Substitutions in a nanobody designed against cytochrome b5

The target was cytochrome b5 from a Sphingobacteriaceae bacterium, a member of a family of small heme-binding proteins. The site was formed mostly by helices and loops bearing a mixture of hydrophobic, polar and charged side chains. No assay was performed; all structures and effects on binding were predicted by a model.

Target sequence: MSEVTLPKFSKNQLALRNGQDKPEIWVAYLGKIYDVTESRLWLNGKHYQHWAGQDLTEELAEAPHTDTVFSRLKLVGILS

Starting binder, a 112-residue nanobody (VHH): EVQLVESGGGLVQAGGSLRLSCVASGITEDLDFVAWYRQPPGNERDWVATILLGLVDPADSVKGRFTVSRDNAKNTLYLQMNSLEPEDTATYYCWDLFGKIWGQGTLVTVSS

This is the structural model for those sequences.
């Protein structure tokens, strides 16, 4: 098992990964940043700016089993 | 105003199947962060499955029997329920995690 020091990103750097300013779509949850760019197929052209590039910790606070779902996503960094 | 409407409930024999629908209406069509719950008669609501951006995490009690799909053209999320058991009898709800909106529910009754 190896430990990797994850890069740190600011809120502004996170916000650029909204699928429009930069091609990536990132979200943050509980201090961690995840790449969800492949979710575009699920979105199928639906509006996503209300969550893309944002910290979703409070919005998903009542969501059951959110940690399990996020563990299946690509972790790309730490929100600082 | 945004509403969630569940449908597809009914009476089915044990071992049977039903497909439930959750339709979002109004000016917002955000079914990207959704959970399914069910409330058995006389009991509290139980979690059934969480759907985040197409990733599905089902409860152990329904794993392998219930699956989730979506029809984007109809803005509809489906819960396919197979191999139904009497213990699956409940009112089923979809829950919009962002809008904090519950549907009115659809009753599923599984007879032995």
């Amino acid at each position: 098992m190896s430990e990797v020091t994850l890069p740190k990103f600011s809120k502004n750097q996170l916000a650029l990964r909204n699928g429009q300013d930069k091609p990536e779509i990132w979200v943050a949850y509980l201090g961690k940043i995840y790449d969800v760019t492949e979710s575009r197929l699920w979105l199928n052209g639906k509006h996503y700016q209300h969550w893309a590039g944002q910290d979703l910790t409070e919005e998903l606070a009542e969501a059951p089993h959110t940690d399990t779902v996020f563990s299946r996503l690509k972790l790309v960094g730490i929100l600082s | 105003e945004v509403q969630l409407v569940e449908s597809g409930g009914g009476l089915v024999q044990a071992g049977g199947s039903l497909r439930l629908s959750c339709v979002a209406s109004g000016i917002t069509e955000d079914l990207d962060f959704v959970a399914w719950y069910r409330q058995p008669p006389g009991n509290e609501r139980d979690w059934v499955a969480t759907i985040l951006l197409g990733l599905v995490d089902p409860a152990d009690s329904v794993k392998g029997r219930f699956t989730v799909s979506r029809d984007n053209a109809k803005n509809t999320l489906y819960l396919q329920m197979n191999s139904l058991e009497p213990e699956d009898t409940a009112t089923y709800y979809c829950w919009d995690l962002f809008g904090k909106i519950w549907g009115q529910g659809t009753l599923v009754t599984v007879s032995s």

Residues were numbered sequentially along each chain, not by an antibody scheme. Each mutant was made from and compared with the reference, which was the starting binder until a better design replaced it.

Mutant 1. Once F33Y was introduced in CDR1, the binder was predicted to bind more weakly. Phe33 had rested against target Trp51, Leu56 and Leu60. Tyr33 kept Leu60, reached Ala63 and hydrogen-bonded to Thr66, but left Trp51 and Leu56. The new polar contact apparently did not repay the lost hydrophobic ones, and Phe33 was retained.

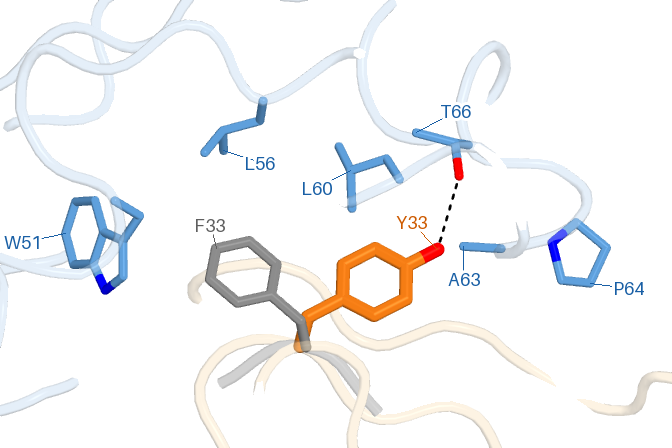
F33Y near target Trp51, Leu56, Leu60 and Thr66, with the old side chain gray, the new one orange and target residues blue. Throughout, dashed lines are the polar contacts of just the one model drawn; some don't hold up in repeat predictions, and the text doesn't count them.

Mutant 2. Following L97D and F98Q in CDR3, the complex showed impaired predicted binding. Binder Leu97 had contacted target Ala63, and Phe98 had lain against His50, Trp51, Leu56 and Glu59. The binder adopted a different pose, with Asp97 hydrogen-bonded to target Ser39 and the Arg40 backbone, and Gln98 only grazing Val69 and Arg72. Making both residues polar may have destabilized the original arrangement. Neither substitution was kept.

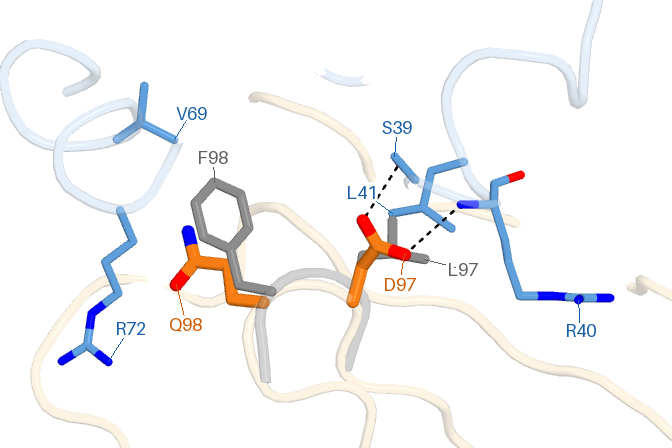
L97D and F98Q near target Ser39, Arg40, Leu41, Val69 and Arg72, with the old binder laid onto the new pose.

Mutant 3. T50N in CDR2 with K100S in CDR3 produced looser modelled binding than the reference. Binder Thr50 and Lys100 had hydrogen-bonded to the backbone of target Pro64 and Glu59, respectively. Asn50 merely brushed His65 and Val69, while Ser100 made no lasting contact. Either lost bond could have contributed, and the pair was discarded.

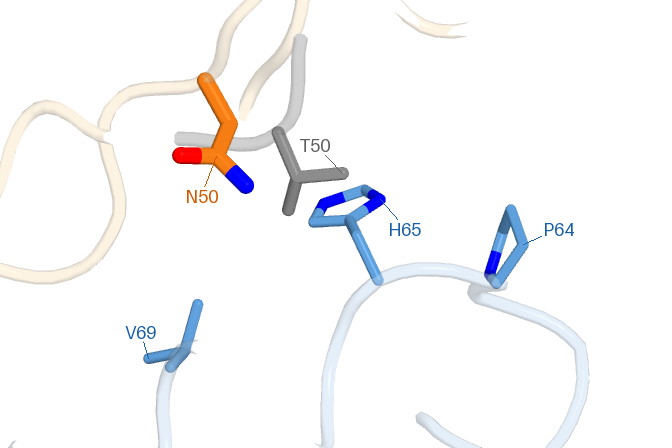
T50N near target Pro64, His65 and Val69.

Mutant 4. The L53F variant showed improved predicted binding to the target. In CDR2, Leu53 had touched target Val36, Ser39 and Trp51. Phe53 gave up Ser39 but added Val27, Leu56, Phe70 and Leu73, suggesting that the larger, flat ring filled a hydrophobic pocket that leucine only partly occupied. This mutant became the reference.

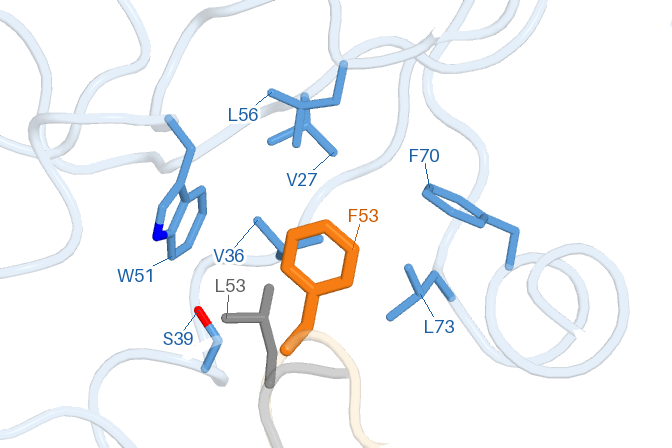
L53F among target Val27, Val36, Trp51, Leu56, Phe70 and Leu73.

Mutant 5. With W95Y in place, the binder was predicted to be neither tighter nor weaker. Trp95 in CDR3 had leaned on target Glu62, which the smaller Tyr95 scarcely reached. Binder Lys100 also lost its contact with Glu62, so close packing on this glutamate seemed to contribute little. The reference was unchanged.

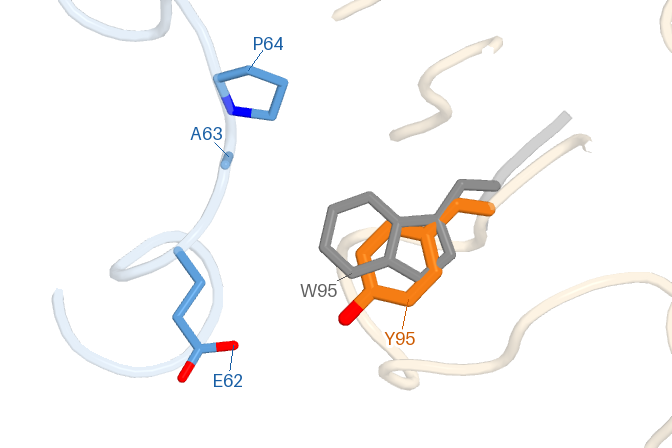
W95Y near target Glu62, Ala63 and Pro64.

Mutant 6. Following L97V in CDR3, the complex showed improved computed binding. Leu97 had contacted only target Ala63, whereas Val97 also met Leu60. The shorter, branched side chain may have fitted this nonpolar patch more closely, although binder Phe33 lost its contact with target Leu56. The new reference carried L53F and L97V.

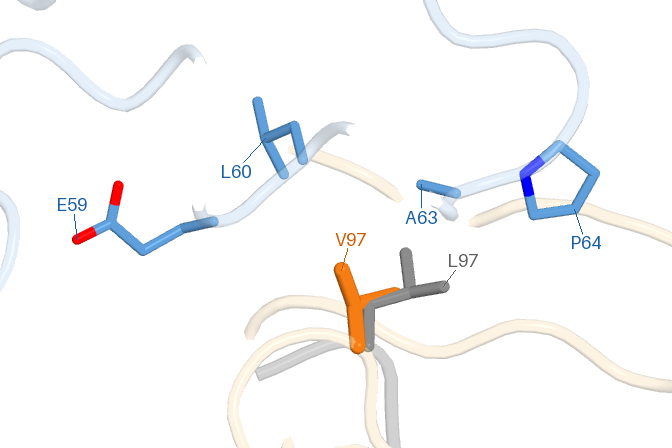
L97V near target Glu59, Leu60, Ala63 and Pro64.

Mutant 7. L55G in CDR2, compared with the reference, produced looser predicted binding. Leu55 had covered target Val69, Arg72 and Leu73, and glycine maintained none of these contacts. A new salt bridge between binder Asp57 and target Arg72 did not compensate. The loss probably reflected uncovered hydrophobic surface, perhaps with added loop flexibility, and Leu55 was retained.

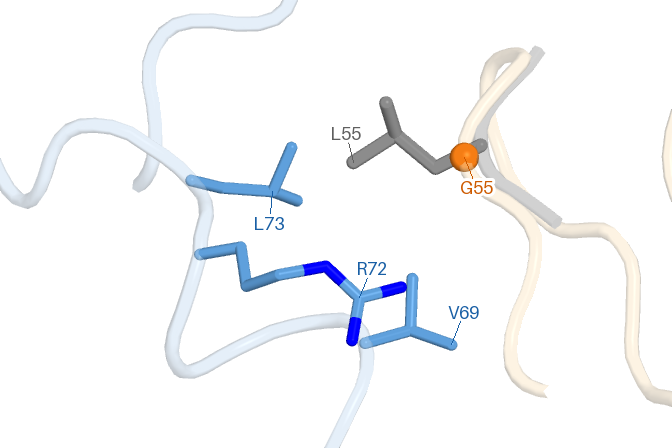
L55G near target Val69, Arg72 and Leu73.

Mutant 8. The D32H variant showed essentially unchanged binding in the model. Asp32 in CDR1 had hydrogen-bonded to target Trp51, while His32 instead lay against Trp51 and Leu43. Ring packing appeared to be an even exchange for the hydrogen bond. The substitution was not adopted.

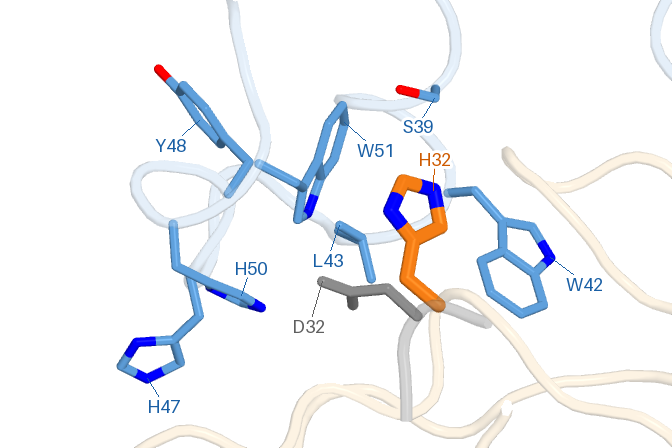
D32H near target Trp42, Leu43, His50 and Trp51.

Mutant 9. Once F33R and D57T were introduced, the binder became weaker by prediction. Phe33 had contacted target Trp51, but Arg33 found no stable partner. In CDR2, Thr57 exchanged the Thr68 contact of Asp57 for target Val69 and a hydrogen bond to Arg72. Binder Ala35, Trp47 and Thr50 all lost their hold on target Pro64. A charge beside hydrophobic surface was a plausible cause, but the substitutions were not separated, and both were dropped.

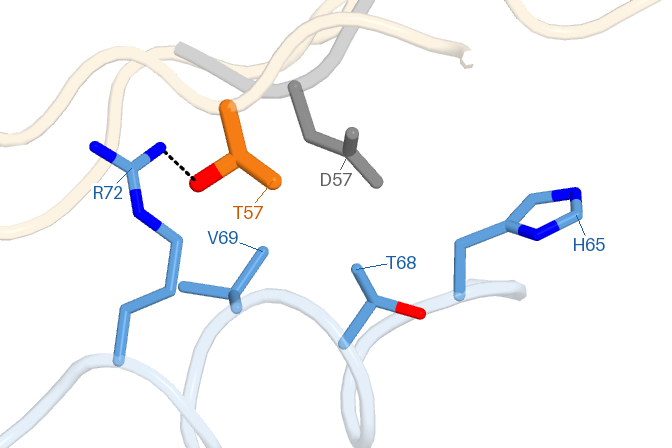
D57T near target His65, Thr68, Val69 and Arg72.

Mutant 10. Following F53V, the complex showed impaired predicted binding. Val53 kept target Val36 and Trp51 and formed a backbone hydrogen bond to Ser39, but could not reach Val27, Leu56, Phe70 or Leu73 as the ring had. Binder Phe33 and Leu52 picked up some of this surface, apparently too little to make up for an underfilled pocket. Phe53 was retained.

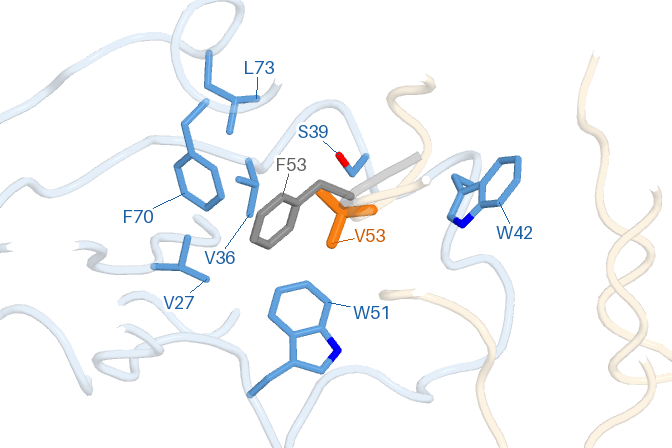
F53V among target Val27, Val36, Ser39, Trp51, Phe70 and Leu73.

Mutant 11. Relative to the reference, L52I in CDR2 produced looser computed binding. Both isomers contacted target Thr66 and Val69, so their own contacts did not explain the result. Elsewhere, binder Ala35 parted from target Pro64 and binder Lys100 from target Glu62. Branching closer to the backbone may have shifted the fit, and Leu52 was kept.

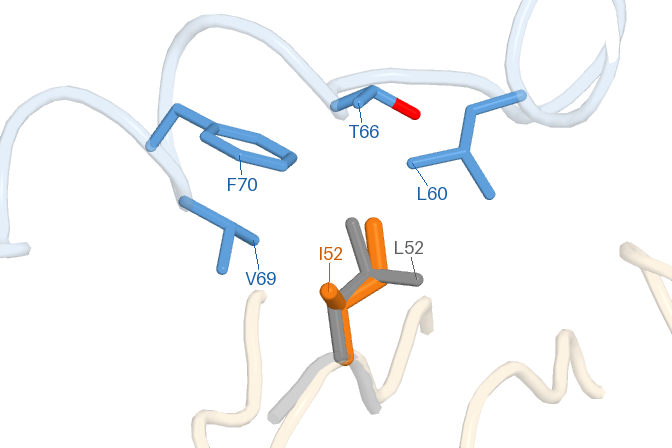
L52I near target Leu60, Thr66, Val69 and Phe70.

Mutant 12. The F98Q variant showed unchanged predicted binding to the target. Gln98 traded the contacts of Phe98 with target His50, Trp51, Leu56 and Glu59 for a hydrogen bond to His50. Meanwhile, binder Asp30 bonded to target His47, and binder Phe33 regained target Leu56. The ring at 98 thus seemed dispensable, which pointed to L97D or the combination as the problem in mutant 2, though the background differed. The reference stood.

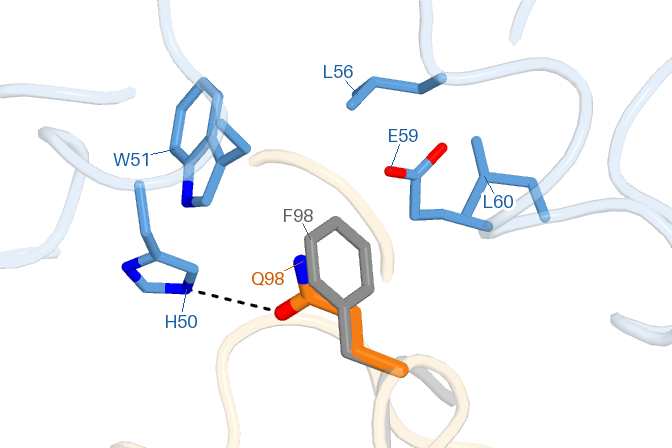
F98Q near target His50, Trp51, Leu56 and Glu59.

Mutant 13. Once D57V and F98L were introduced, the binder was predicted to bind more tightly. Val57 contacted target Thr68 as Asp57 had, but without a charge. Leu98 kept only Glu59 from the partners of Phe98, while binder Phe33 gained target Leu56 and Leu60, and binder Asp32 settled against target Trp51. Easier burial of position 57 or more room for CDR1 could have been responsible; neither substitution was tested alone. Both joined L53F and L97V in the reference.

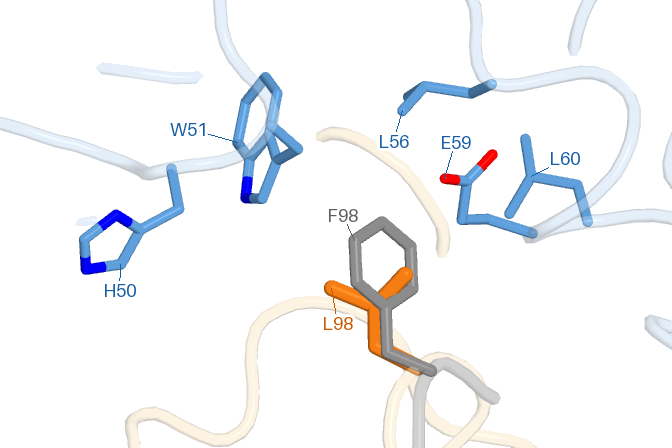
F98L near target His50, Trp51, Leu56, Glu59 and Leu60.

Mutant 14. Following D32Q, the complex showed impaired modelled binding. In this reference, Asp32 formed a salt bridge with target Lys46, hydrogen-bonded to Trp51 and touched Leu43. The longer, neutral Gln32 kept only Leu43. Unlike the tolerated histidine, it lost Trp51, and the forfeited salt bridge probably added to the cost. Asp32 was retained.

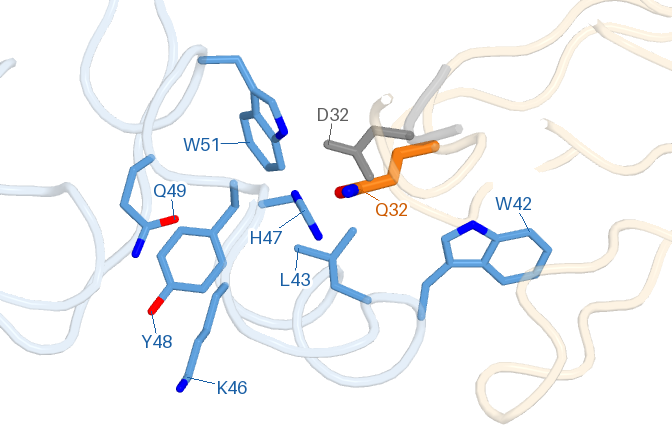
D32Q near target Leu43, Lys46 and Trp51.

Mutant 15. F53I together with L98H produced much looser predicted binding than the reference. Ile53 held target Val36 and Trp51 and made a backbone hydrogen bond to Ser39, but lost Val27, Leu56, Leu60, Phe70 and Leu73. His98 kept the Glu59 contact of Leu98 and added a hydrogen bond to it, while binder Asp30 lost its salt bridge with target Lys46. The resemblance to F53V implicated the vacated pocket, although L98H could not be excluded. Neither was kept.

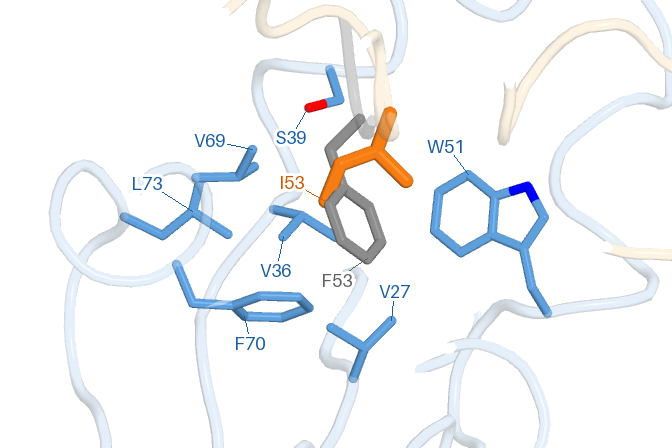
F53I among target Val27, Val36, Ser39, Trp51, Phe70 and Leu73.

Mutant 16. The F53S variant showed greatly reduced predicted binding. In place of the ring's extensive packing, the small, polar Ser53 made only glancing contact with target Val36, Ser39 and Trp42. The pose shifted, breaking the links from binder Asp30 to target Lys46 and from binder Asp32 to target Trp51. Phe53 therefore appeared to position the binder as well as fill the pocket, and it was retained.

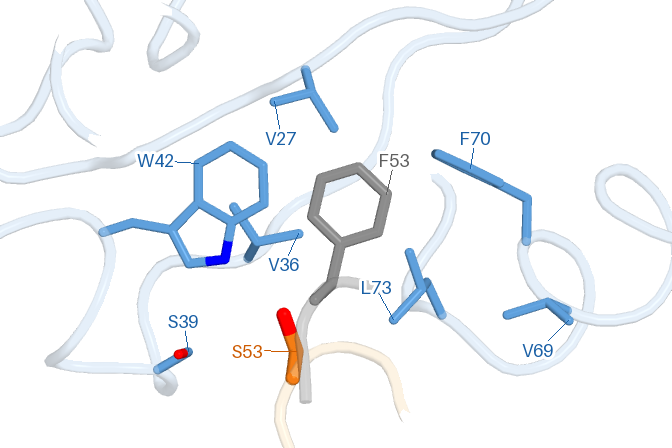
F53S near target Val27, Val36, Ser39, Trp42, Phe70 and Leu73.

Mutant 17. Once F53L restored the starting residue, the binder was predicted to be far weaker. Of the ring's partners, Leu53 reached only target Val36 and Trp51. Binder Asp30 again lost its salt bridge with target Lys46, and binder Asp32 left target Trp51. Hydrophobicity alone was seemingly insufficient without the size and shape of the ring. The reversion was discarded.

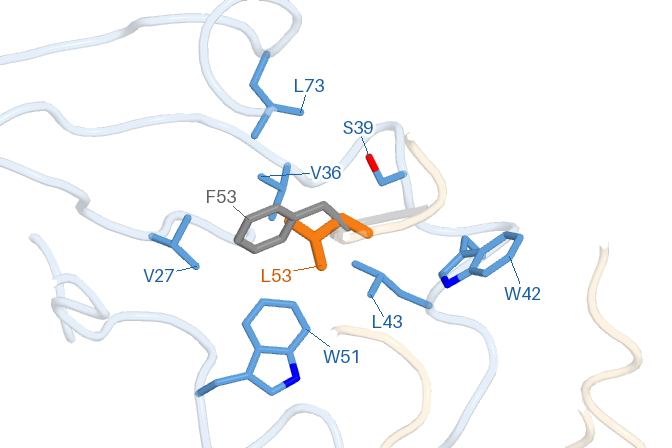
F53L among target Val27, Val36, Ser39, Trp51 and Leu73.

Mutant 18. Following I51A in CDR2, the complex showed impaired computed binding. Both Ile51 and Ala51 touched target Trp42, but a lone methyl group presumably covered less of the indole ring. Binder Arg70 gained a hydrogen bond to the backbone of target Trp42 without offsetting the loss. Ile51 was kept.

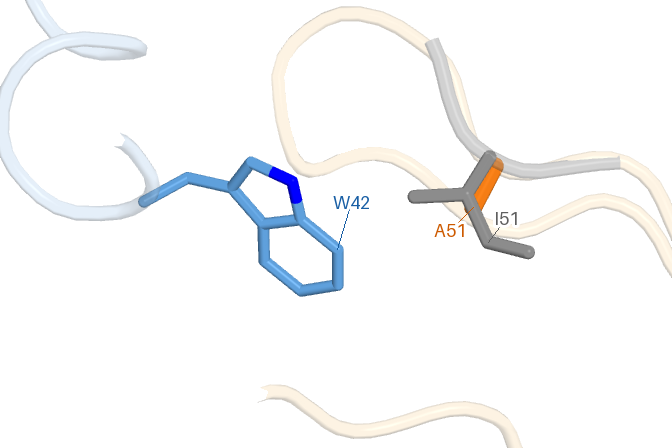
I51A beside target Trp42.

Mutant 19. T50V with L52Y, compared with the reference, produced much looser predicted binding. Val50 touched target Pro64 but lacked the hydroxyl with which Thr50 had bonded to its backbone. Tyr52 took over that bond and added Ala63 to the Thr66 and Val69 contacts of Leu52. However, binder Phe33 lost target Leu56, and binder Phe53 lost target Leu60. The bulky tyrosine may have crowded its neighbors, though the effect of T50V could not be separated. Both were rejected.

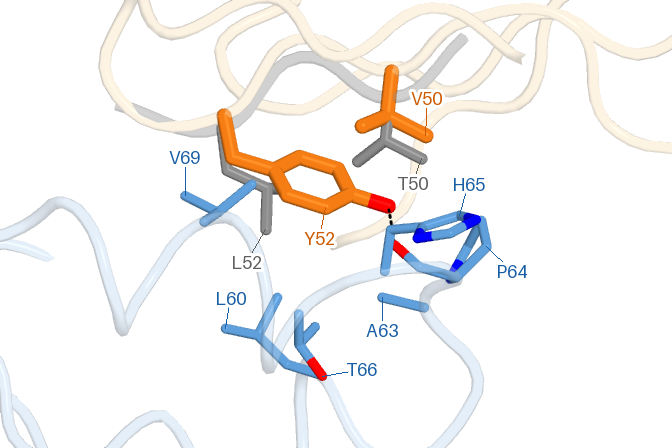
T50V and L52Y near target Ala63, Pro64, Thr66 and Val69.

The best design overall was mutant 13, carrying L53F, D57V, L97V and F98L. It was predicted to bind far better than the starting binder, and its interface was modelled with confidence.

Final sequence: EVQLVESGGGLVQAGGSLRLSCVASGITEDLDFVAWYRQPPGNERDWVATILFGLVVPADSVKGRFTVSRDNAKNTLYLQMNSLEPEDTATYYCWDVLGKIWGQGTLVTVSS

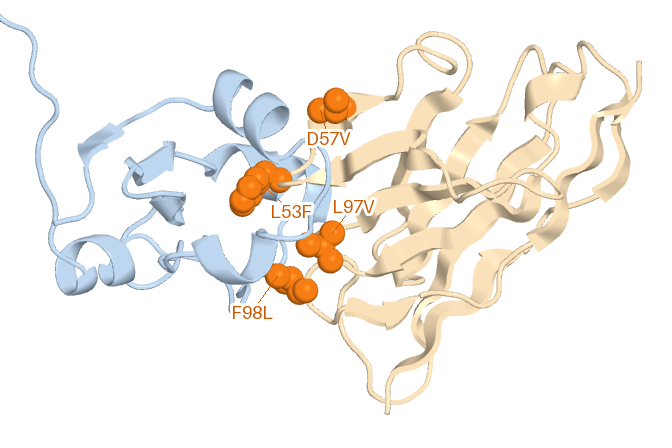
The final complex, with the target pale blue, the binder pale orange and side chains that differ from the start as orange spheres.

Above all, the predictions favored phenylalanine at binder position 53, in the hydrophobic pocket lined by target Val27, Val36, Trp51, Leu56, Leu60, Phe70 and Leu73. Around it they favored nonpolar side chains of well-matched size: Phe33 against target Trp51, Leu56 and Leu60, Ile51 against Trp42, Leu52 against Thr66 and Val69, Leu55 against Val69 and Leu73, and a compact Val97 beside Ala63. Val57 and Leu98 were supported only as a pair, and positions 95 and 98 each tolerated a smaller residue.

At the polar margin, the preferred design placed binder Asp30 and Asp32 beside target Lys46, with Asp32 also bonded to Trp51. It kept hydrogen bonds from binder Thr50 and Lys100 to the target backbone, although these residues were never changed singly. The predictions argued against smaller side chains at 51, 53 and 55, tyrosine at 33, isoleucine at 52, and glutamine at 32. Evidence against a charge at 33 or 97, or tyrosine at 52, came only from double mutants. In general, new hydrogen bonds or salt bridges were not predicted to compensate for lost hydrophobic packing at the center of this site.